The target is a DUF1987 domain-containing protein from Catalimonadaceae: MEPLQIAATPTSPEVQMNAQKGHFILRGVSDEEDALGFYFPLIQWMDNYVQHSQDHTTLDIQLKYFNTASAKALFEIVKRMGVLHKSGKNIEVNWFYDAEDPVLKEDIEQFADLTDVPINVTSGAQLS

The starting binder is a nanobody: QVQLQESGGGLVQAGGSLRLSCTASGRTDEISLTGWFRQAPGKDREFVAAITRSDGITDNAGSVKGRFTISRDNAKNTVYLQMNSLKPEDTAVYYCAAVASYISDDPEPNMYWGQGTQVTVSS

Predicted structure:
């Protein structure tokens, strides 16, 4: 399965989807007007991945901001992690937020409450 | 399972209008997003427009912004693409795609595609 890599822009996140490592990264800002169009290929990529996944899959989200359309698409990406979890695979979903942004933390926690997928909400200044 | 059926394609003169329909059957209440894509001869499939089922959030590709409008009728399980001010470069096979929110604990694809409908815009 080919990796999916997209460079960040001021309004769209960096994407790294590595099937061989089972490690997915979304980093930056998600504020495109056509956010659903940006995320459709990622959702399709995830559906293909769940058919031949690694035993352990990690999704790291480091978004400084996400608009409403992005949230709807991210929900579908997190639900695909949930498909792996329910099938007996090991998953880890980490959402990193800036400790100086309590509104973002609250938004992420509300997002996490709407899904059955366990999400680690972590304050952090930088991801390695 | 979800099945999608497109309709409304055809031949139209530049400047004209068409309305495409995508009707879903099966487990339609699990659909969270529906979108339109198109593929012109010799080109990759590209995003056109999408709409969320629950709250009707829409977006459009920049190339069709202001000319195409996506809408939904959840009671009929149908999503529409109103295409106005059509140009010859809009000529393509138009595909509808639906993303289901969650279906089972088996790791199966949750994205469904229609068979496509041809749109031809003559100059």
């Amino acid at each position: 399965m080919e990796p999916l890599q997209i460079a960040a822009t001021p309004t769209s996140p960096e994407v790294q989807m590595n099937a061989q490592k089972g490690h997915f990264i979304l980093r930056g800002v998600s504020d495109e007007e056509d956010a659903l169009g940006f995320y459709f290929p990622l959702i399709q990529w995830m559906d293909n991945y769940v058919q031949h996944s690694q035993d352990h899959t990690t999704l790291d989200i480091q978004l400084k901001y996400f608009n409403t359309a992005s949230a709807k698409a991210l929900f579908e990406i997190v639900k695909r992690m949930g498909v792996l979890h329910k099938s007996g695979k090991n998953i880890e979903v980490n959402w990193f937020y800036d400790a100086e942004d309590p509104v973002l933390k609250e938004d992420i926690e509300q997002f996490a409450d709407l899904t059955d997928v366990p999400i680690n909400v972590t304050s952090g200044a930088q991801l390695s | 399972q979800v099945q999608l059926q497109e309709s409304g394609g055809g031949l139209v003169q530049a400047g004209g209008s068409l309305r495409l329909s995508c009707t879903a059957s099966g487990r339609t209440d699990e659909i969270s997003l529906t979108g339109w894509f198109r593929q012109a001869p010799g080109k990759d499939r590209e995003f056109v427009a999408a709409i969320t089922r629950s709250d009707g959030i829409t977006d459009n590709a920049g190339s069709v912004k202001g000319r195409f409008t996506i809408s939904r009728d959840n009671a009929k399980n149908t999503v529409y693409l109103q295409m106005n001010s059509l140009k010859p470069e809009d000529t393509a096979v138009y595909y509808c795609a639906a993303v289901a929110s969650y279906i089972s604990d088996d790791p199966e694809p949750n994205m469904y595609w229609g068979q496509g409908t041809q749109v031809t815009v003559s100059s």

The site is mostly helical. The target offers a hydrophobic patch of Leu36, Phe40 and Ile43, bordered by polar residues including Glu33, Gln44, Asp47, Lys72, Glu76 and Arg80. Numbering runs sequentially along each chain, with no antibody scheme. All structures and binding effects here come from computation, not measurement. Each variant is compared with its parent, the best design so far.

Q: Consider N110G in CDR3, where the backbone of Asn110 hydrogen-bonds to target Asp47. Does it raise, lower or preserve binding?

A: It raises predicted binding, and the variant becomes the parent. Gly110 keeps that bond and adds a backbone bond to target Arg80. Glycine's flexibility probably lets the loop reach both partners.

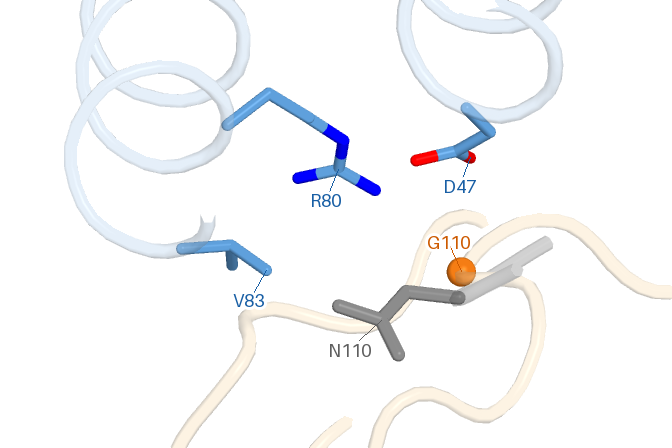
N110G, with the old side chain in gray, the new residue in orange, and target Asp47, Arg80 and Val83 in blue. These views use one predicted model apiece and draw its polar contacts as dashes; a bond that most other predictions lack is treated as absent in the text.

Q: Leu33 in CDR1 rests against target Leu36. Does L33Y compromise binding?

A: No, it is a predicted improvement and is carried forward. Tyr33 contacts target Leu36, Phe40 and Ile43 and hydrogen-bonds to the Leu36 backbone. Binder Ser32 and Ala97 also gain packing against target Glu76 and Phe40, respectively. The ring seems to cover the patch more fully while its hydroxyl anchors it.

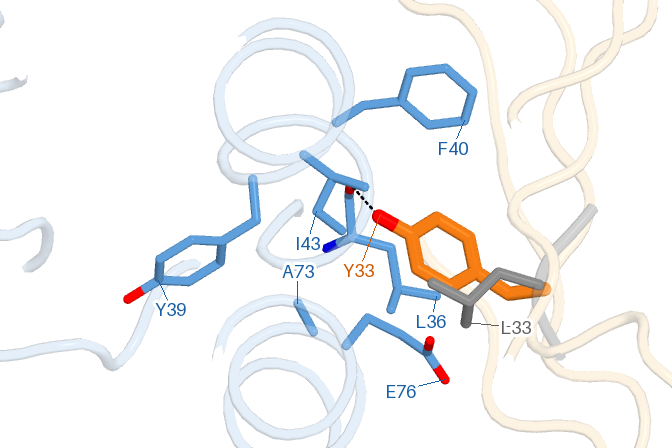
L33Y among target Leu36, Tyr39, Phe40 and Ile43.

Q: Ala50 in CDR2 also touches target Leu36. Plainly, does A50L help or harm?

A: It harms predicted binding badly. Leu50 reaches target Leu36 and Phe40, but binder Tyr33 loses its hydrogen bond and its contacts with target Phe40 and Ile43. The leucine probably crowds out a more useful neighbor.

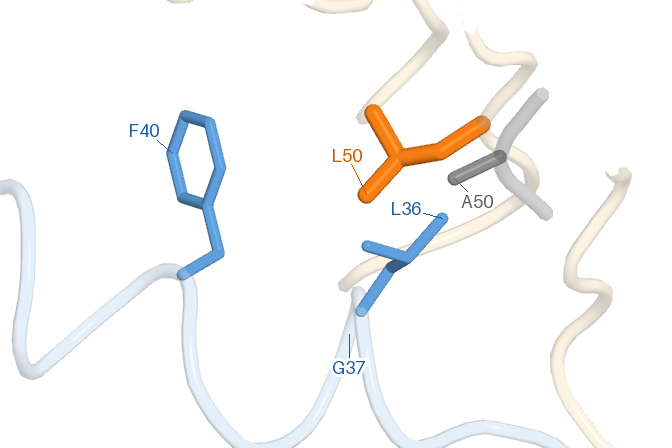
A50L beside target Leu36, Gly37 and Phe40.

Q: Met111 in CDR3 lies across target Phe40, Ile43 and Gln44. Is complex formation favored or disfavored by M111Q?

A: Neither; the prediction is about the same, so the parent stays. Gln111 only grazes target Gln44 and Asn48, and binder Ser101 loses its hydrogen bond to target Glu76. The contacts do not explain why these losses cost so little.

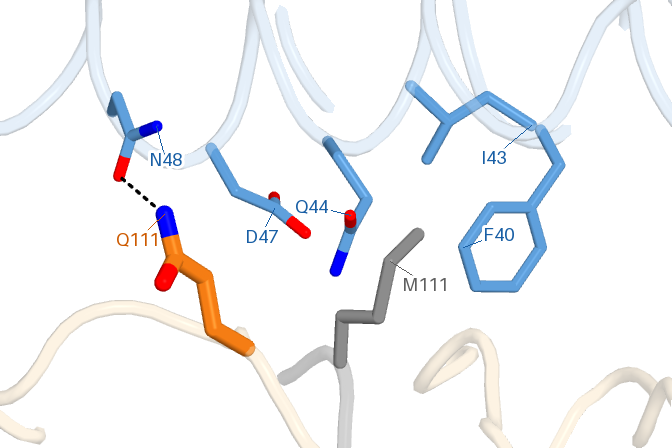
M111Q near target Phe40, Ile43, Gln44 and Asn48.

Q: Val99 in CDR3 nestles against target Phe40, Ile43 and Glu76. Should we expect V99W to boost binding?

A: No, expect a steep decline. The variant cannot be placed reliably on the target, so its contacts are unknown. Tryptophan is probably too large for the space that valine fills.

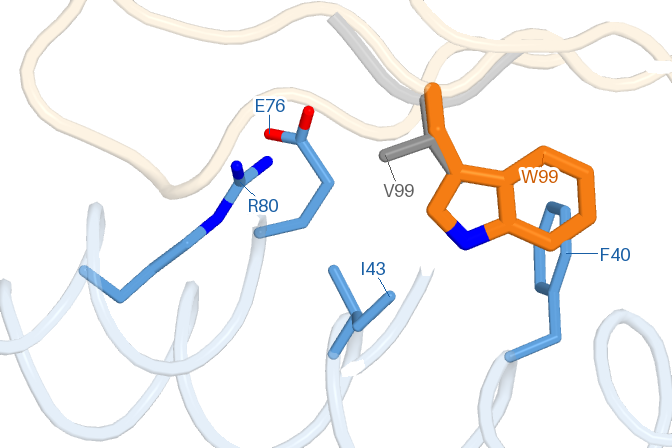
V99W laid onto the parent's pose, with target Phe40, Ile43, Glu76 and Arg80.

Q: Ile51 in CDR2 only brushes target Leu36. Good or bad for binding: I51K?

A: Bad, as modeled. Lys51 finds no stable partner on the target. Binder Phe47 gains contact with target Phe40, but binder Thr52 and Ala97 lose theirs with target Leu36 and Phe40, respectively. Isoleucine may support the nanobody's own fold, positioning the residues that meet the target.

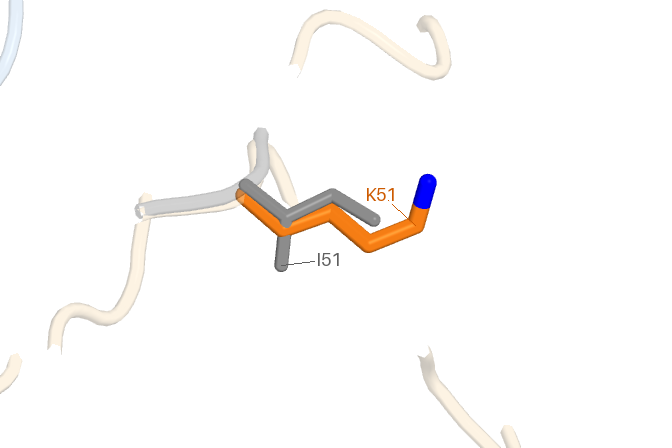
I51K, with no target residue close enough to draw.

Q: Consider I57L in CDR2, where Ile57 contacts target Thr68, Ala69 and Lys72. Does binding rise, fall or hold?

A: It is predicted to hold, and the parent stays. Leu57 keeps target Thr68 and Ala69 but loses Lys72, while binder Tyr102 gains a hydrogen bond to target Asp47. Either hydrophobic shape seems adequate here.

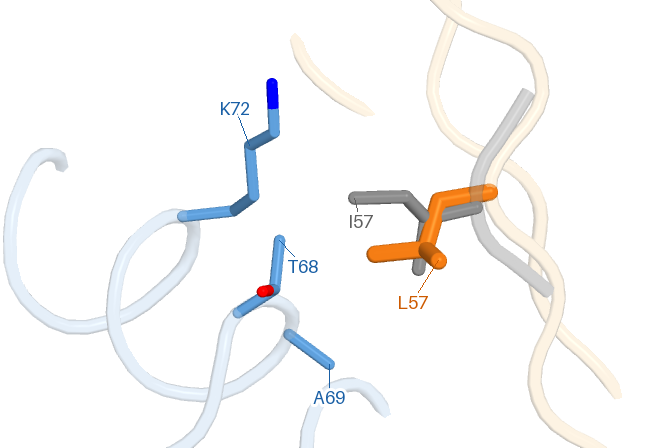
I57L beside target Thr68, Ala69 and Lys72.

Q: Ala97 in CDR3 sits against target Phe40. Does A97W compromise binding?

A: Yes, the predicted loss is large. Trp97 still touches Phe40, but binder Tyr33 and Val99 no longer do, and binder Ile57 leaves target Lys72. A new bond from binder Tyr102 to target Asp47 does not compensate. The bulky ring likely wedges the surrounding contacts apart.

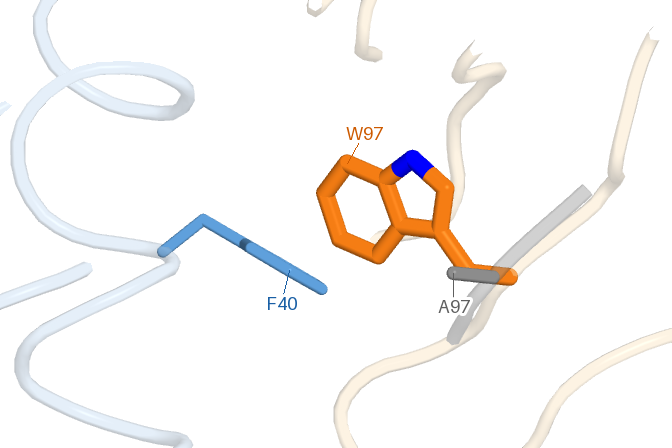
A97W beside target Phe40.

Q: Ser54 in CDR2 hardly reaches target Lys72. Does S54V help or harm?

A: Neither, really, in the prediction, and it is not kept. Val54 makes no lasting target contact, though binder Tyr102 again bonds to target Asp47. Position 54 seems too peripheral to matter much.

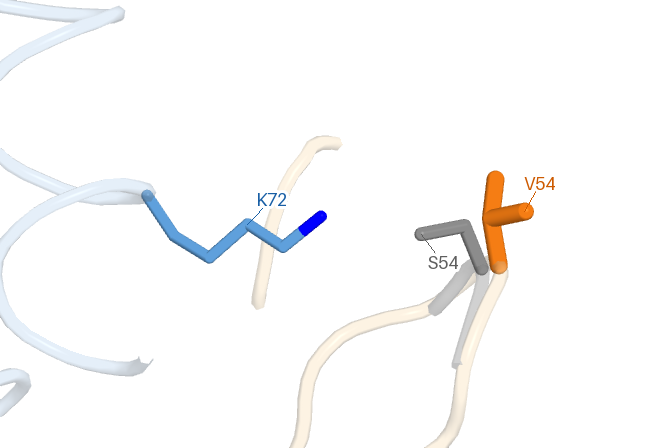
S54V near target Lys72.

Q: Asp59 in CDR2 touches target Asp34 and Leu36 and hydrogen-bonds to the backbone of Ala35 and Leu36. Is complex formation favored or disfavored by D59Y?

A: Strongly disfavored, by computation, and no trustworthy bound arrangement emerges. Aspartate probably caps the exposed backbone amides at the start of the target helix, a job that suits a short, negative side chain far better than a large, neutral ring.

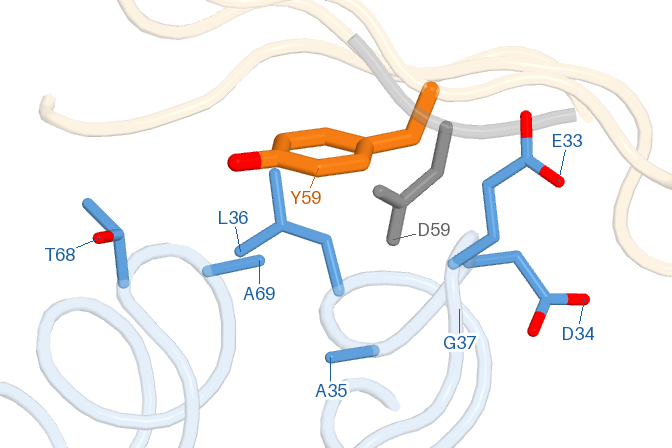
D59Y with target Asp34, Ala35, Leu36 and Gly37.

Q: Return to binder Val99, against target Phe40, Ile43 and Glu76. Should we expect a boost from V99D?

A: No, expect a large drop. Again the binder's placement is uncertain. Aspartate is close to valine in size, but would presumably bury a charge against hydrophobic residues and beside the target's negative Glu76. Together with V99W, this suggests that both size and hydrophobicity matter here.

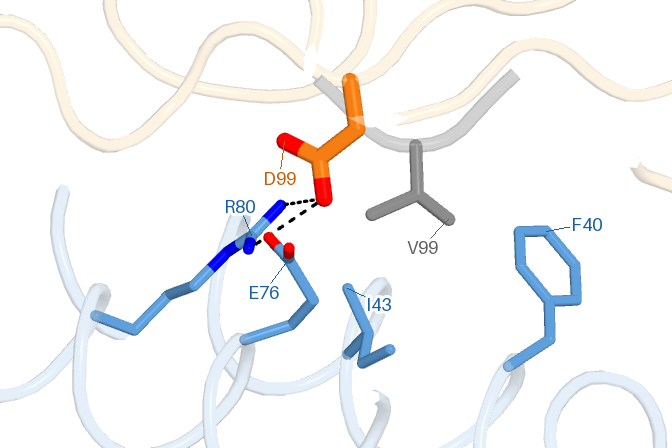
V99D with target Phe40, Ile43, Glu76 and Arg80.

Q: The parent still has Met111 against target Phe40, Ile43 and Gln44. Good or bad for binding: M111T?

A: Good, as predicted binding improves, and this becomes the parent. Thr111 retains that packing and the backbone bond to target Asp47, and adds a side-chain hydrogen bond to Asp47. Binder Trp113 also gains a bond to target Gln44. Unlike glutamine, threonine seems able to serve both the hydrophobic patch and its polar rim.

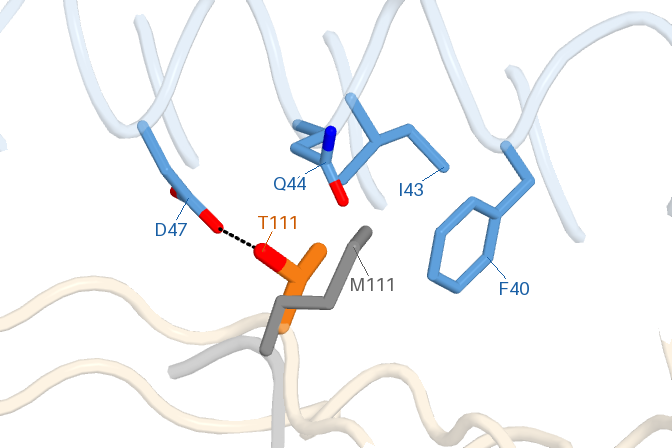
M111T among target Phe40, Ile43, Gln44 and Asp47.

Q: Consider Y112M in CDR3, where Tyr112 just skims target Phe40. Does it raise, lower or preserve binding?

A: It preserves predicted binding and is not adopted. Met112 has no consistent target contact, which suggests a minor role for this position. Binder Tyr102 gains a bond to target Asp47 and packing against Asp47 and Arg80, without evident benefit.

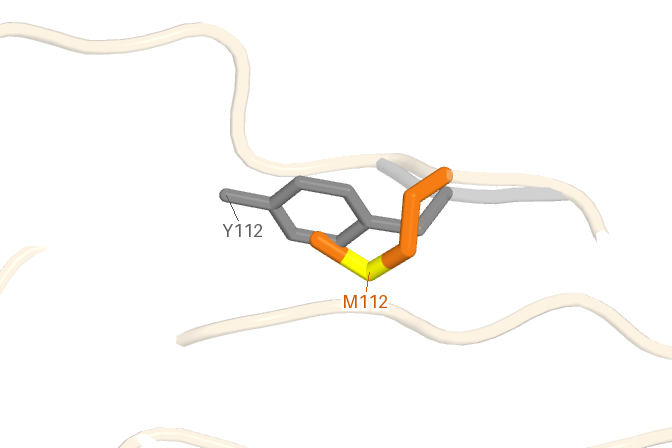
Y112M, with no target residue near enough to show.

Q: The backbone of Pro107 in CDR3 hydrogen-bonds to target Gln51. Does P107T compromise binding?

A: No, its prediction roughly matches the parent, which stays. Thr107 has no settled contact with the target, so that bond probably contributes little.

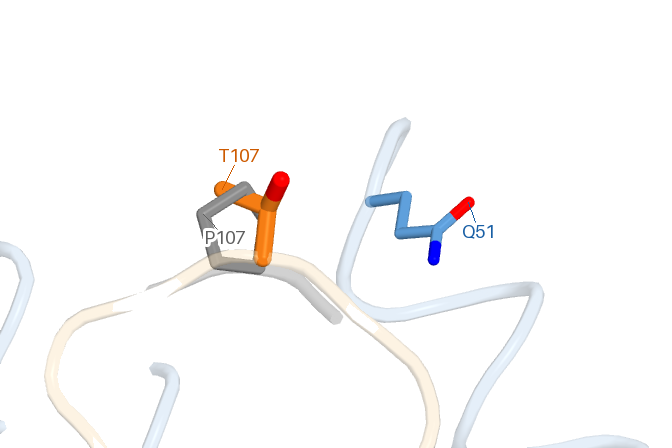
P107T near target Gln51.

Q: Ala100 in CDR3 bonds through its backbone to target Arg80. Does A100S help or harm?

A: Neither, as modeled, so alanine stays. Ser100 makes the same bond, presumably because a backbone interaction tolerates either small side chain.

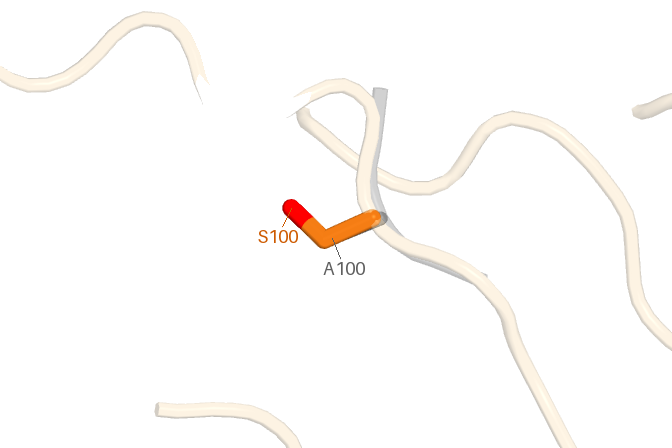
A100S, shown without target residues.

Q: Ser101 in CDR3 hydrogen-bonds to target Glu76. Does S101G favor or disfavor complex formation?

A: Neither; predicted binding hardly moves, and the mutation is not kept. Gly101 has only glancing contact with target Glu76, Lys79 and Arg80. The lost bond may be worth little because water can replace it.

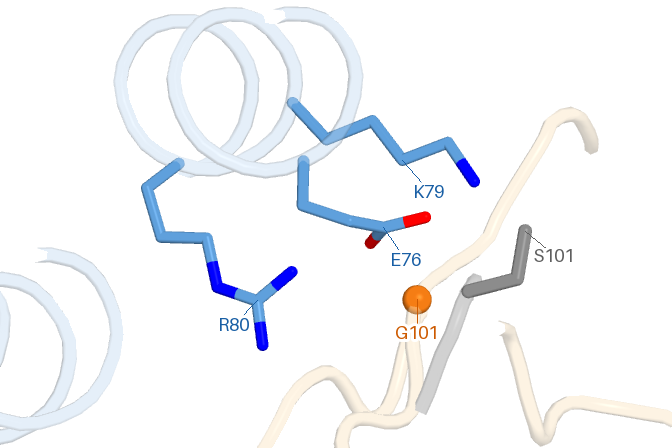
S101G beside target Glu76, Lys79 and Arg80.

Q: Ile103 in CDR3 lightly touches target Asp47. Should we expect I103V to boost binding?

A: No, expect little change, and the parent stays. Val103 grazes target Val83 instead, apparently trading one marginal contact for another.

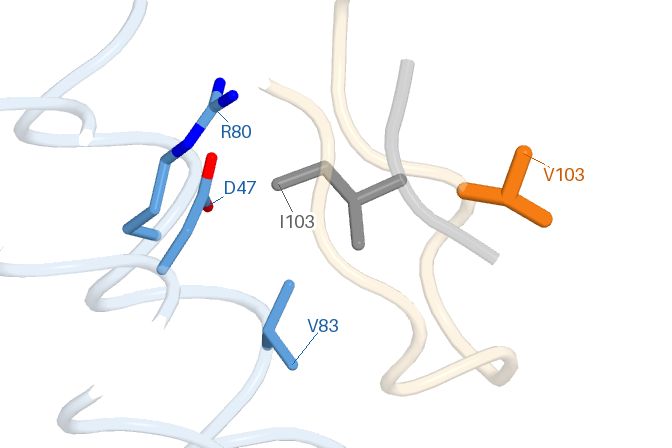
I103V near target Asp47, Arg80 and Val83.

The best design carries L33Y/N110G/M111T and is predicted to bind far better than the start, with a confidently modeled interface: QVQLQESGGGLVQAGGSLRLSCTASGRTDEISYTGWFRQAPGKDREFVAAITRSDGITDNAGSVKGRFTISRDNAKNTVYLQMNSLKPEDTAVYYCAAVASYISDDPEPGTYWGQGTQVTVSS

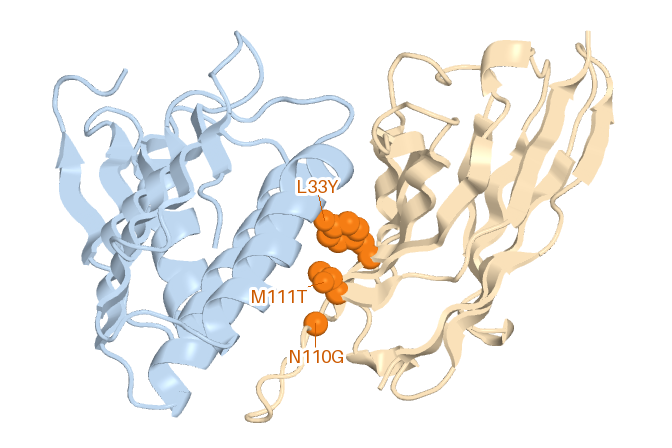
The final complex, with the target in pale blue, the binder in pale orange and the mutated side chains as orange spheres.

The predictions favor a binder that fits closely over target Leu36, Phe40 and Ile43 and hydrogen-bonds around that patch. On the binder, this means an aromatic ring with a hydroxyl at 33, a compact hydrophobic side chain at 99, and small residues at 50 and 97 that leave their neighbors room. At the rim, they favor binder Asp59 at the start of the target helix, flexible Gly110 bonding to target Asp47 and Arg80, and Thr111 combining packing with a bond to Asp47. Salt bridges from binder Asp55 and Lys65 to target Lys72 and Glu33 persist, though no variant tests them.

Binder positions 54, 57, 100, 101, 103, 107 and 112 each tolerate the mutation tried. The predictions argue against added bulk at 50, 97 or 99, charge at 51 or 99, and a large ring in place of Asp59.